# Editing a helical minibinder against an insect acylphosphatase

The target is an acylphosphatase from the insect group Polyneoptera, a small enzyme that hydrolyses acyl phosphates.

Target sequence: MGVQDVPAAIVSAEFEVFGQVQGVYFTKYCRDLSLQLGIGGWVKNTKTGTIVGKMQGERPKIEQMVDWLSKTGSPGSKIDRCDFGNWEYLARQEFRGFSIRF

The site has three parts. The target's Q22–Y25 loop leads into a helix carrying F26, T27, K28, R31 and D32. Nearby, N45 and T46 lie on a strand, followed by K47 in a loop. The end of the chain supplies I100, R101 and F102.

The binder is a helical protein of 93 residues.

Starting sequence: QEMSEEENRRMMRLLRRIGRRLNSGEVTIEELQERVRRILSPDGRELFAQMLVQIKENGVEELDEDELYQALQSMKEVFSDEELREIMRVLSQ

Structure prediction before any mutation:
Amino acid sequence: MGVQDVPAAIVSAEFEVFGQVQGVYFTKYCRDLSLQLGIGGWVKNTKTGTIVGKMQGERPKIEQMVDWLSKTGSPGSKIDRCDFGNWEYLARQEFRGFSIRF
Amino acid sequence: QEMSEEENRRMMRLLRRIGRRLNSGEVTIEELQERVRRILSPDGRELFAQMLVQIKENGVEELDEDELYQALQSMKEVFSDEELREIMRVLSQ
């Protein structure tokens, strides 16, 4: 008998990406990947040269997004660090898609 | 070809005008989307719609010039300079 699977919880986190991350379509790639993974939330450029956002989705998908935000980024980006915070478990996603905030 | 400083200023004036007209009810998001429909991909139309919602909600017409310039730089992360020129052409008088 296998271990009973528990439905994945919705995980919510906020992020800030540091590095050479603006001017390289980071927010567009972030949105596209998030939509592919069923992650809701938003992302934007900051006036200080970073990328910030909020993401909510199933844990395995959020883990993939954490890896992308931390290690890969958009083509041409150079990620120095990504900070994550405000981790929560939610019963339901609060966003119906993933948007770029201008 | 990158947009010139004059094109940047024209785009910023256009954004402010769009904000005023959306918030006064003079124009709708649907009307603006229809005007750009032929020059944007389906994905570009969705991104443009998201942008228009934010222009309406965030009071872009009230932004100072530095904030508006930042908004324009954010648009350049999504739309190419060619797409921005076409948007300006179609949405200008």

On binder helix 3, D43 and L47 meet target K28 and R31, while M51 and Q54 meet the target's chain end. On helix 4, Q70 rests against target K47, E77 reaches the loop, and S74, M75 and V78 gather around target F102.

All structures and binding effects described here, however plausible, are computed predictions and not measurements. Each mutant is made from the running best and compared with it.

## E77→D

Binder E77, on helix 4, lies against target Q22 and G23 and hydrogen-bonds to the backbone of G23, V24 and Y25. The predicted affinity of the E77→D mutant, set against the starting design, comes out far ahead, and the edit is carried forward.

D77 keeps those backbone bonds, rests against target Y25, and adds hydrogen bonds to N45 and to T27, including its backbone. Binder Q70 also gains a bond to the N45 backbone. Backbone NH groups at the start of a helix often cradle anions, and the shorter side chain probably seats its carboxylate better among them.

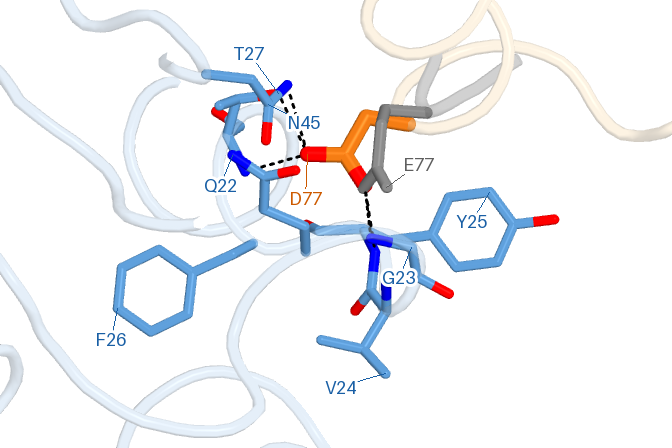
E77→D beside target Q22–T27 and N45, with the old side chain gray, the new one orange and target residues blue. Only one of the repeated predictions is pictured each time, with dashes for its possible hydrogen bonds; the text goes by what most predictions agree on, which may be fewer bonds.

## A71→V

Binder A71, on helix 4, only grazes target F102. Bearing the A71→V substitution, the binder is predicted to bind more strongly, so valine joins the running best.

V71 also makes only marginal contact with F102, so the contacts do not explain the gain. A little more nonpolar bulk near the ring may help.

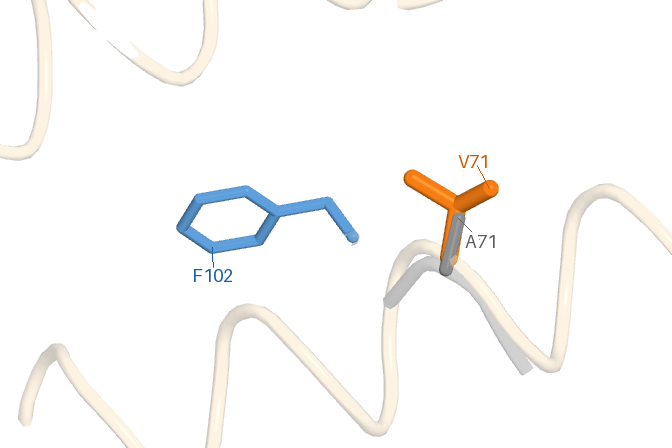
A71→V beside target F102.

## M51→S

Binder M51, on helix 3, lies against target F102. If the binder undergoes M51→S, the complex is expected to form far less readily. Methionine stays.

S51 still touches F102 and binder Q54 now leans on it, but binder V78 loses F102 and Q70 loses target K47. A small polar serine probably cannot replace methionine's nonpolar cover for the ring.

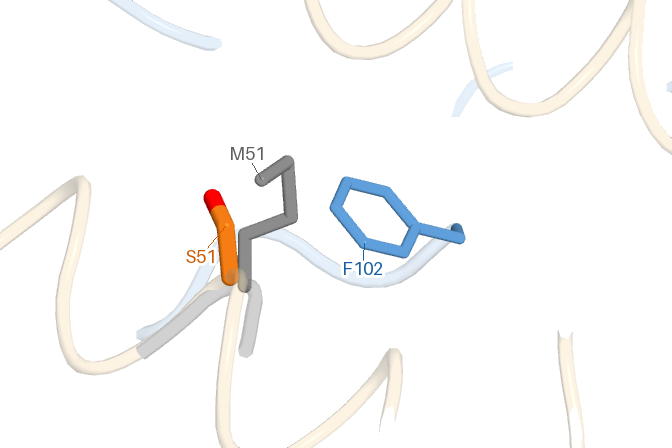
M51→S beside target F102.

## D77→V

In the running best, binder D77 hydrogen-bonds along the target backbone from G23 to T27. The prediction for D77→V is a large setback, and aspartate is retained.

No reliable bound arrangement emerges. Valine's side chain has neither charge nor hydrogen-bond acceptors, so it presumably leaves the loop's NH groups without a partner.

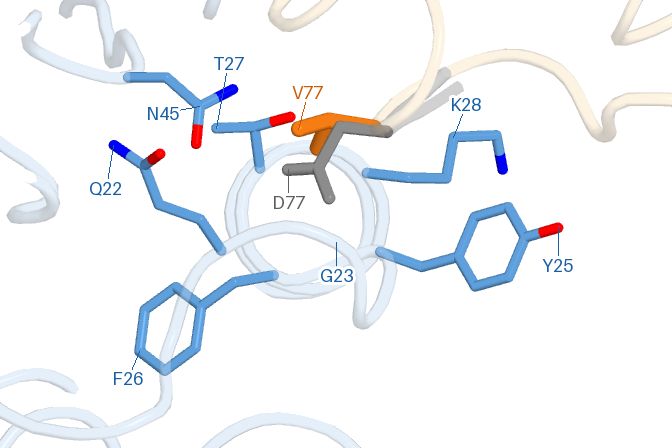
D77→V laid onto the earlier design's pose, with target Q22, G23, Y25–K28 and N45.

## S80→T

Binder S80, in the loop after helix 4, brushes target Y25. When binding is modelled for S80→T, the result is parity with the running best, which remains unchanged.

T80 touches Y25 just as lightly, suggesting that the extra methyl group fits but has little to do.

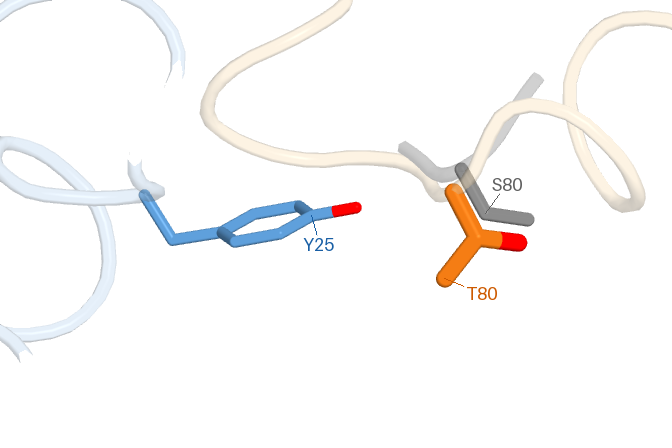
S80→T beside target Y25.

## E34→Q + Q70→N + K76→H

Binder E34, on helix 2, has no lasting target contact. On helix 4, Q70 rests on target K47 and K76 grazes Y25. This mutant's computed affinity comes out about even with the running best, and none of the edits is kept.

Q34 and H76 behave like their predecessors. N70 keeps K47 and adds hydrogen bonds to target K44 and the backbone of N45 and T46. However, binder D77 loses its bonds to G23 and V24, and V78 loses target I100. The gains and losses may cancel.

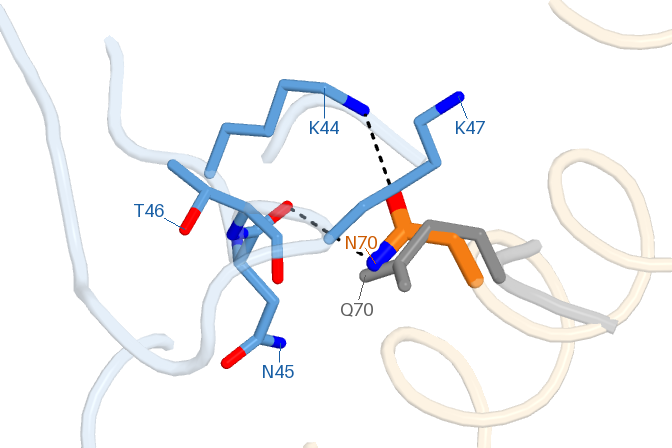
Q70→N beside target K44, N45, T46 and K47.

## D43→K

Binder D43, on helix 3, forms salt bridges with target K28 and R31, although the like-charged D32 is close. With D43→K, the binder is predicted to hold the target much less strongly, so the edit is dropped.

The mutant cannot be placed on the target with confidence. Lysine probably turns attraction to K28 and R31 into repulsion, outweighing any benefit near D32.

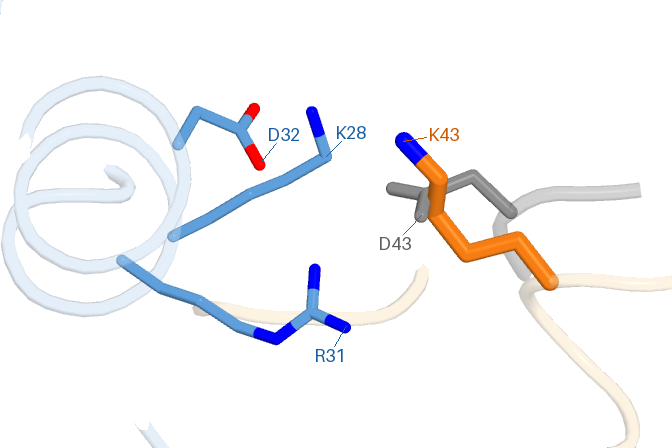
D43→K with target K28, R31 and D32.

## D43→Q + L47→Q + K76→R

Binder D43 pairs with target K28 and R31, L47 lies against the same residues, and K76 skims Y25. With these edits, the complex is expected to form much less readily, and all are discarded.

There is no dependable model of the complex. Removing the charge at 43 and the nonpolar surface at 47 could both loosen the hold on the target helix, but no edit can be singled out.

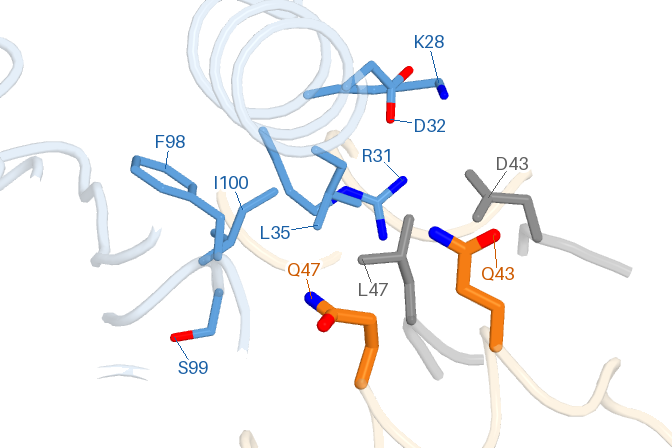
D43→Q and L47→Q with target K28, R31, D32, L35 and F98–I100.

## E46→D + M51→P + D77→E

Binder E46, on helix 3, lightly touches target R31, M51 covers F102, and D77 holds the G23–T27 backbone. In prediction, this combination is a large setback, and the running best stands.

No trustworthy placement is found. Returning to glutamate at 77 undoes an earlier large gain, and proline is likely to distort helix 3. Either could be enough, and the effect of E46→D remains unknown.

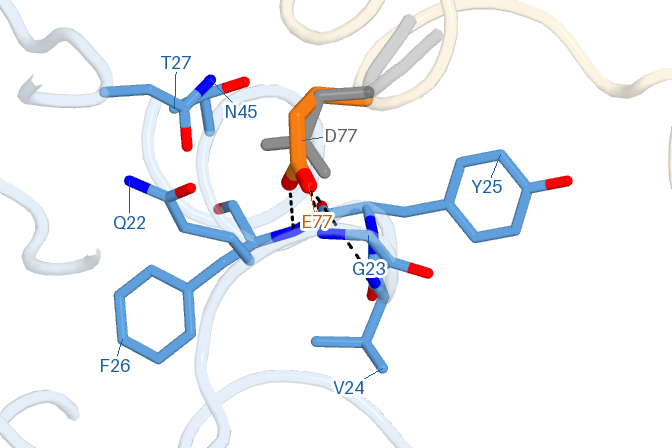
D77→E with target Q22–T27 and N45.

## L47→I + V53→A + D81→P

Binder L47 lies against target K28 and R31, while V53 on helix 3 and D81 on helix 5 make no stable target contact. Modelled binding for this mutant shows a gain over the running best, and all three edits are carried forward.

I47 keeps K28 and R31 and also reaches target F102. A53 remains out of contact, P81 grazes Y25, and binder V78 loses target I100. Isoleucine may improve the enclosure of F102, and proline may steady the start of helix 5, but their contributions cannot be separated.

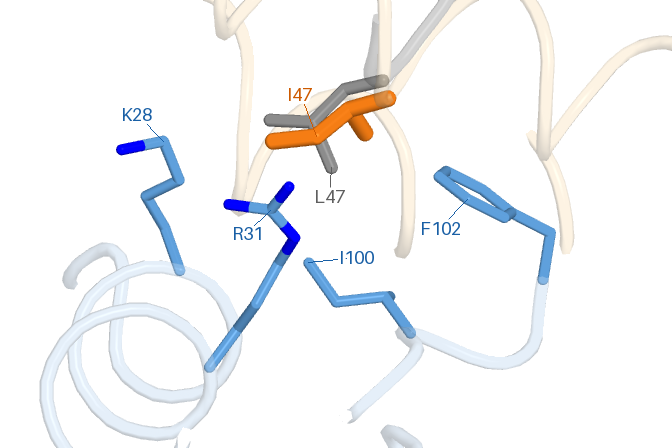
L47→I beside target K28, R31, I100 and F102.

## S80→F

The binder's loop residue S80 makes only glancing contact with target Y25. The predicted affinity of the S80→F mutant comes out far behind the running best, so serine stays.

F80 settles against Y25, and binder V78 regains target I100, which leaves the loss unexplained by contacts. Since threonine is tolerated here, the much larger ring may strain the binder's loop.

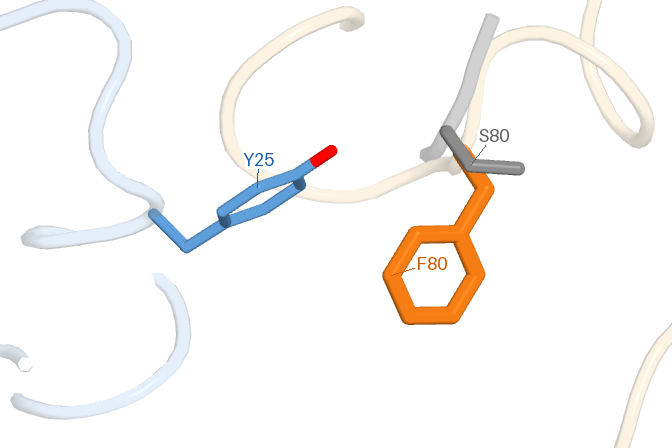
S80→F beside target Y25.

## Q54→R + E67→R + Q70→T

Binder Q54 hydrogen-bonds to the backbone of target I100 and F102. On helix 4, E67 brushes target K47, while Q70 rests on K47 and bonds to the N45 backbone. Bearing these substitutions, the binder is computed to bind far less strongly, and none is adopted.

R54 touches F102 but lacks the backbone bonds and brings positive charge near target R101. R67 bonds to the F102 backbone, T70 scarcely reaches N45 and K47, and binder D77 loses its bonds to G23, V24 and F26. Repulsion and lost hydrogen bonds plausibly both contribute.

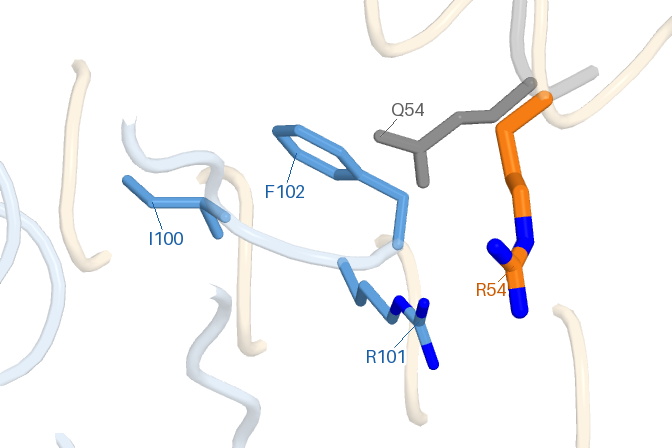
Q54→R beside target I100, R101 and F102.

## F79→Y

Binder F79, in the loop after helix 4, just reaches target Y25. After F79→Y, the complex is expected to form about as readily, and the edit is not kept.

Y79 has the same faint contact, so its hydroxyl apparently finds no useful partner.

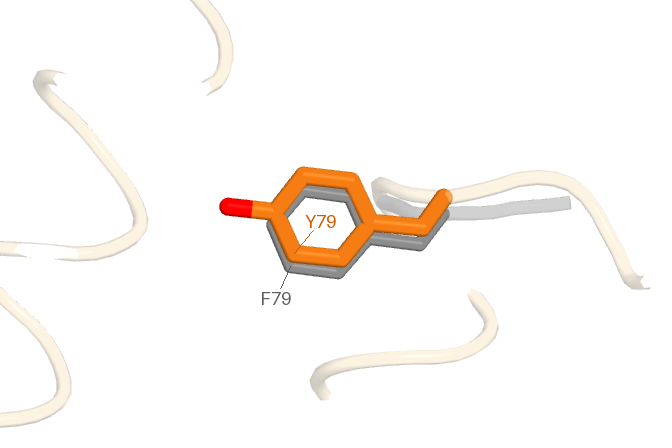
F79→Y, with no target residue close enough to be drawn.

## Q54→W

Binder Q54, on helix 3, offers its amide to the backbone of target I100 and F102. The computed verdict on Q54→W is a large setback, so glutamine remains.

W54 lies against F102 without those hydrogen bonds. Binder I47 and V78 gain target I100, and Q50 gains S99, but I47 and V71 lose their packing against F102, and Q70 loses its bond to N45. This lone edit suggests that aromatic bulk cannot replace the amide and may displace its neighbours.

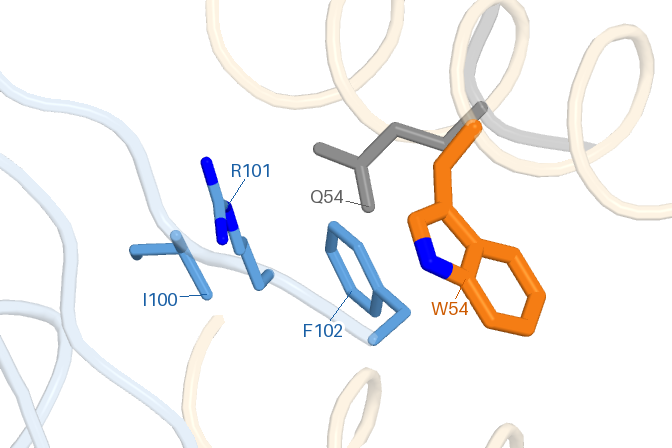
Q54→W beside target I100, R101 and F102.

## N23→D

Binder N23, on helix 1, has no persistent contact with the target. Predicted binding for N23→D is level with the running best, which is retained.

D23 makes no steady contact either, so its charge is probably too remote to matter.

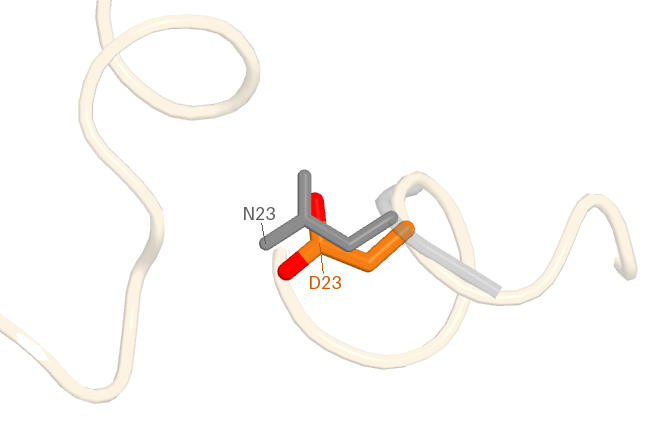
Binder edit N23→D, with no target residue near enough to be drawn.

## K56→E

Binder K56 belongs to helix 3 but does not steadily engage the target. The modelled affinity of K56→E comes out about even, and lysine stays.

E56 is likewise unengaged. Unlike the charge reversal at 43, this one breaks no salt bridge to the target, which probably explains the tolerance.

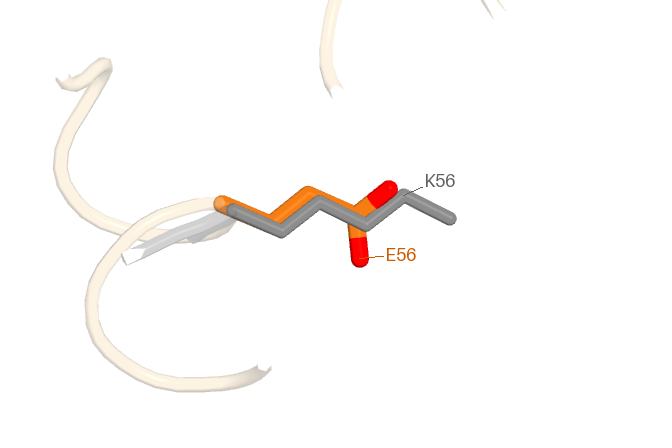
K56→E, with no target residue within drawing range.

## Q33→A + Q50→E + Q54→E

Binder Q33, on helix 2, has no regular target contact. On helix 3, Q50 grazes target R31 and Q54 bonds to the backbone of I100 and F102. Carrying these edits, the binder is predicted to bind less strongly, and they are set aside.

A33 stays out of contact and E50 brushes target S99. E54 lies against R101 and F102, keeping the backbone bond to F102 but not to I100. Binder D43 also loses its salt bridge to K28. Glutamate lacks glutamine's side-chain hydrogen-bond donor, which may contribute, although that edit is not tested alone.

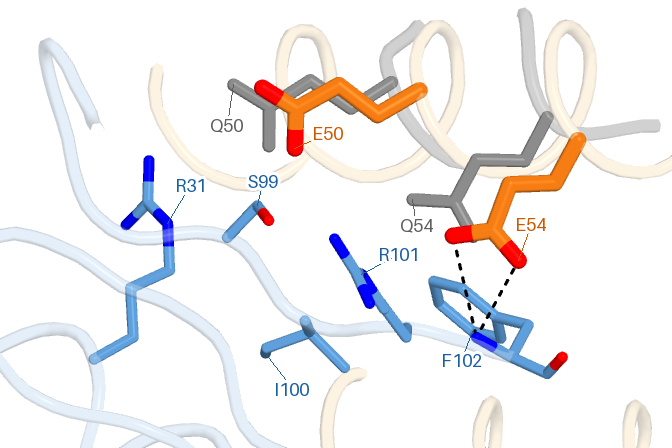
Q50→E and Q54→E with target R31 and S99–F102.

## Q54→Y + Q73→W + S74→D

Binder Q54 holds the backbone at the target's chain end. On helix 4, Q73 skims target N45 and S74 rests on F102. If the binder takes these edits, the complex is expected to form far less readily, so the running best is unchanged.

W73 bonds to target Q22 and lies against Q22, G23 and N45. D74 bonds to N45 and keeps F102, while Y54 touches F102 without the backbone bonds. Despite some new packing elsewhere, binder D43 loses its bridge to K28, I47 loses F102, and Q70 loses its bond to N45. The result resembles Q54→W, but the other edits may share responsibility.

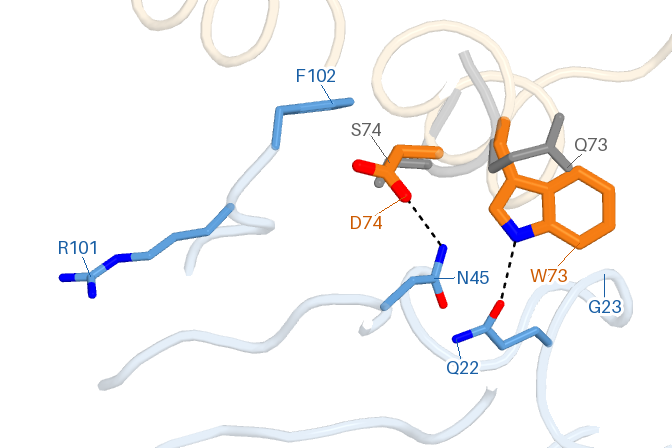
Q73→W and S74→D with target Q22, G23, N45, R101 and F102.

## Q70→H

Binder Q70 bonds to the backbone of target N45 and leans on K47. Computed binding for Q70→H is on a par with the running best, and glutamine is kept.

H70 preserves those interactions and adds packing against N45 and T46, while binder V71 loses its packing against F102. Histidine appears to do much the same job as glutamine.

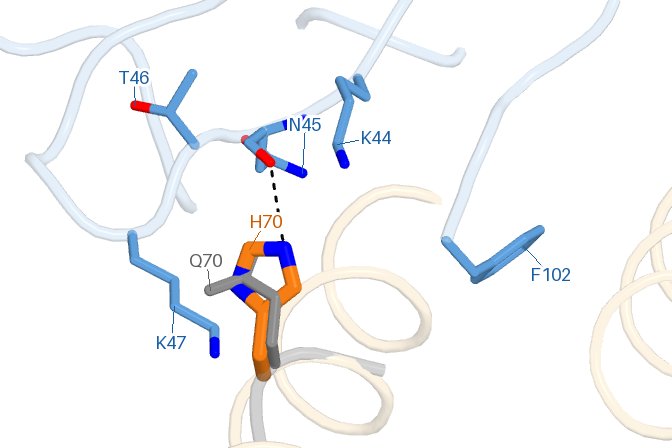
Q70→H with target K44–K47 and F102.

## What this target wants from a binder

The best design overall carries L47→I + V53→A + A71→V + D77's edit, E77→D, together with D81→P. It is predicted to bind far better than the start, and its interface is modelled with confidence.

Final sequence: QEMSEEENRRMMRLLRRIGRRLNSGEVTIEELQERVRRILSPDGREIFAQMLAQIKENGVEELDEDELYQVLQSMKDVFSPEELREIMRVLSQ

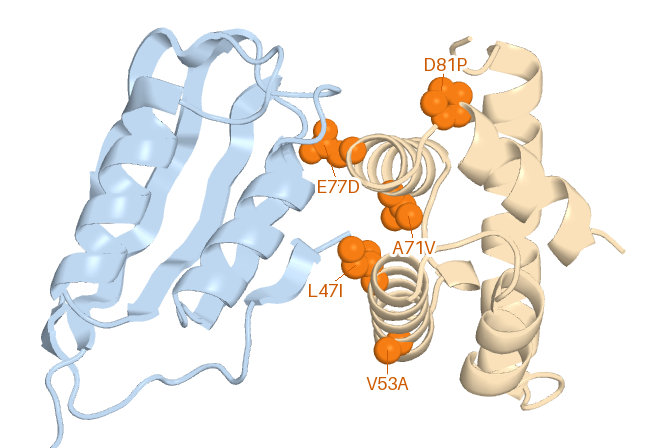
The whole final complex, with the target pale blue, the binder pale orange and side chains that differ from the start as orange spheres.

Most clearly, the predictions favor aspartate at binder position 77, where it bonds to the target's G23–T27 backbone and to T27 and N45. Both the longer glutamate and the nonpolar valine fare far worse. They also favor acidic residues facing the target's basic helix: binder D43 pairs with K28 and R31, and in the final model E46 pairs with R31 too.

Around target F102, the predictions favor a mostly nonpolar enclosure made of binder I47, M51, V71, S74 and M75. Beside it, glutamine at 54 bonds to the backbone of target I100 and F102, and every mutant that replaces it falls behind. Binder position 70 seems more permissive, accepting polar side chains that reach the target's N45 backbone.

The predictions argue against positive charge at binder position 43, serine at 51, and bulky aromatics at 54 or 80. They give little reason to change binder charges at 23 or 56. Added contacts alone are a poor guide, and the favored designs refine the fit while preserving the backbone hydrogen bonds and salt bridges already in place.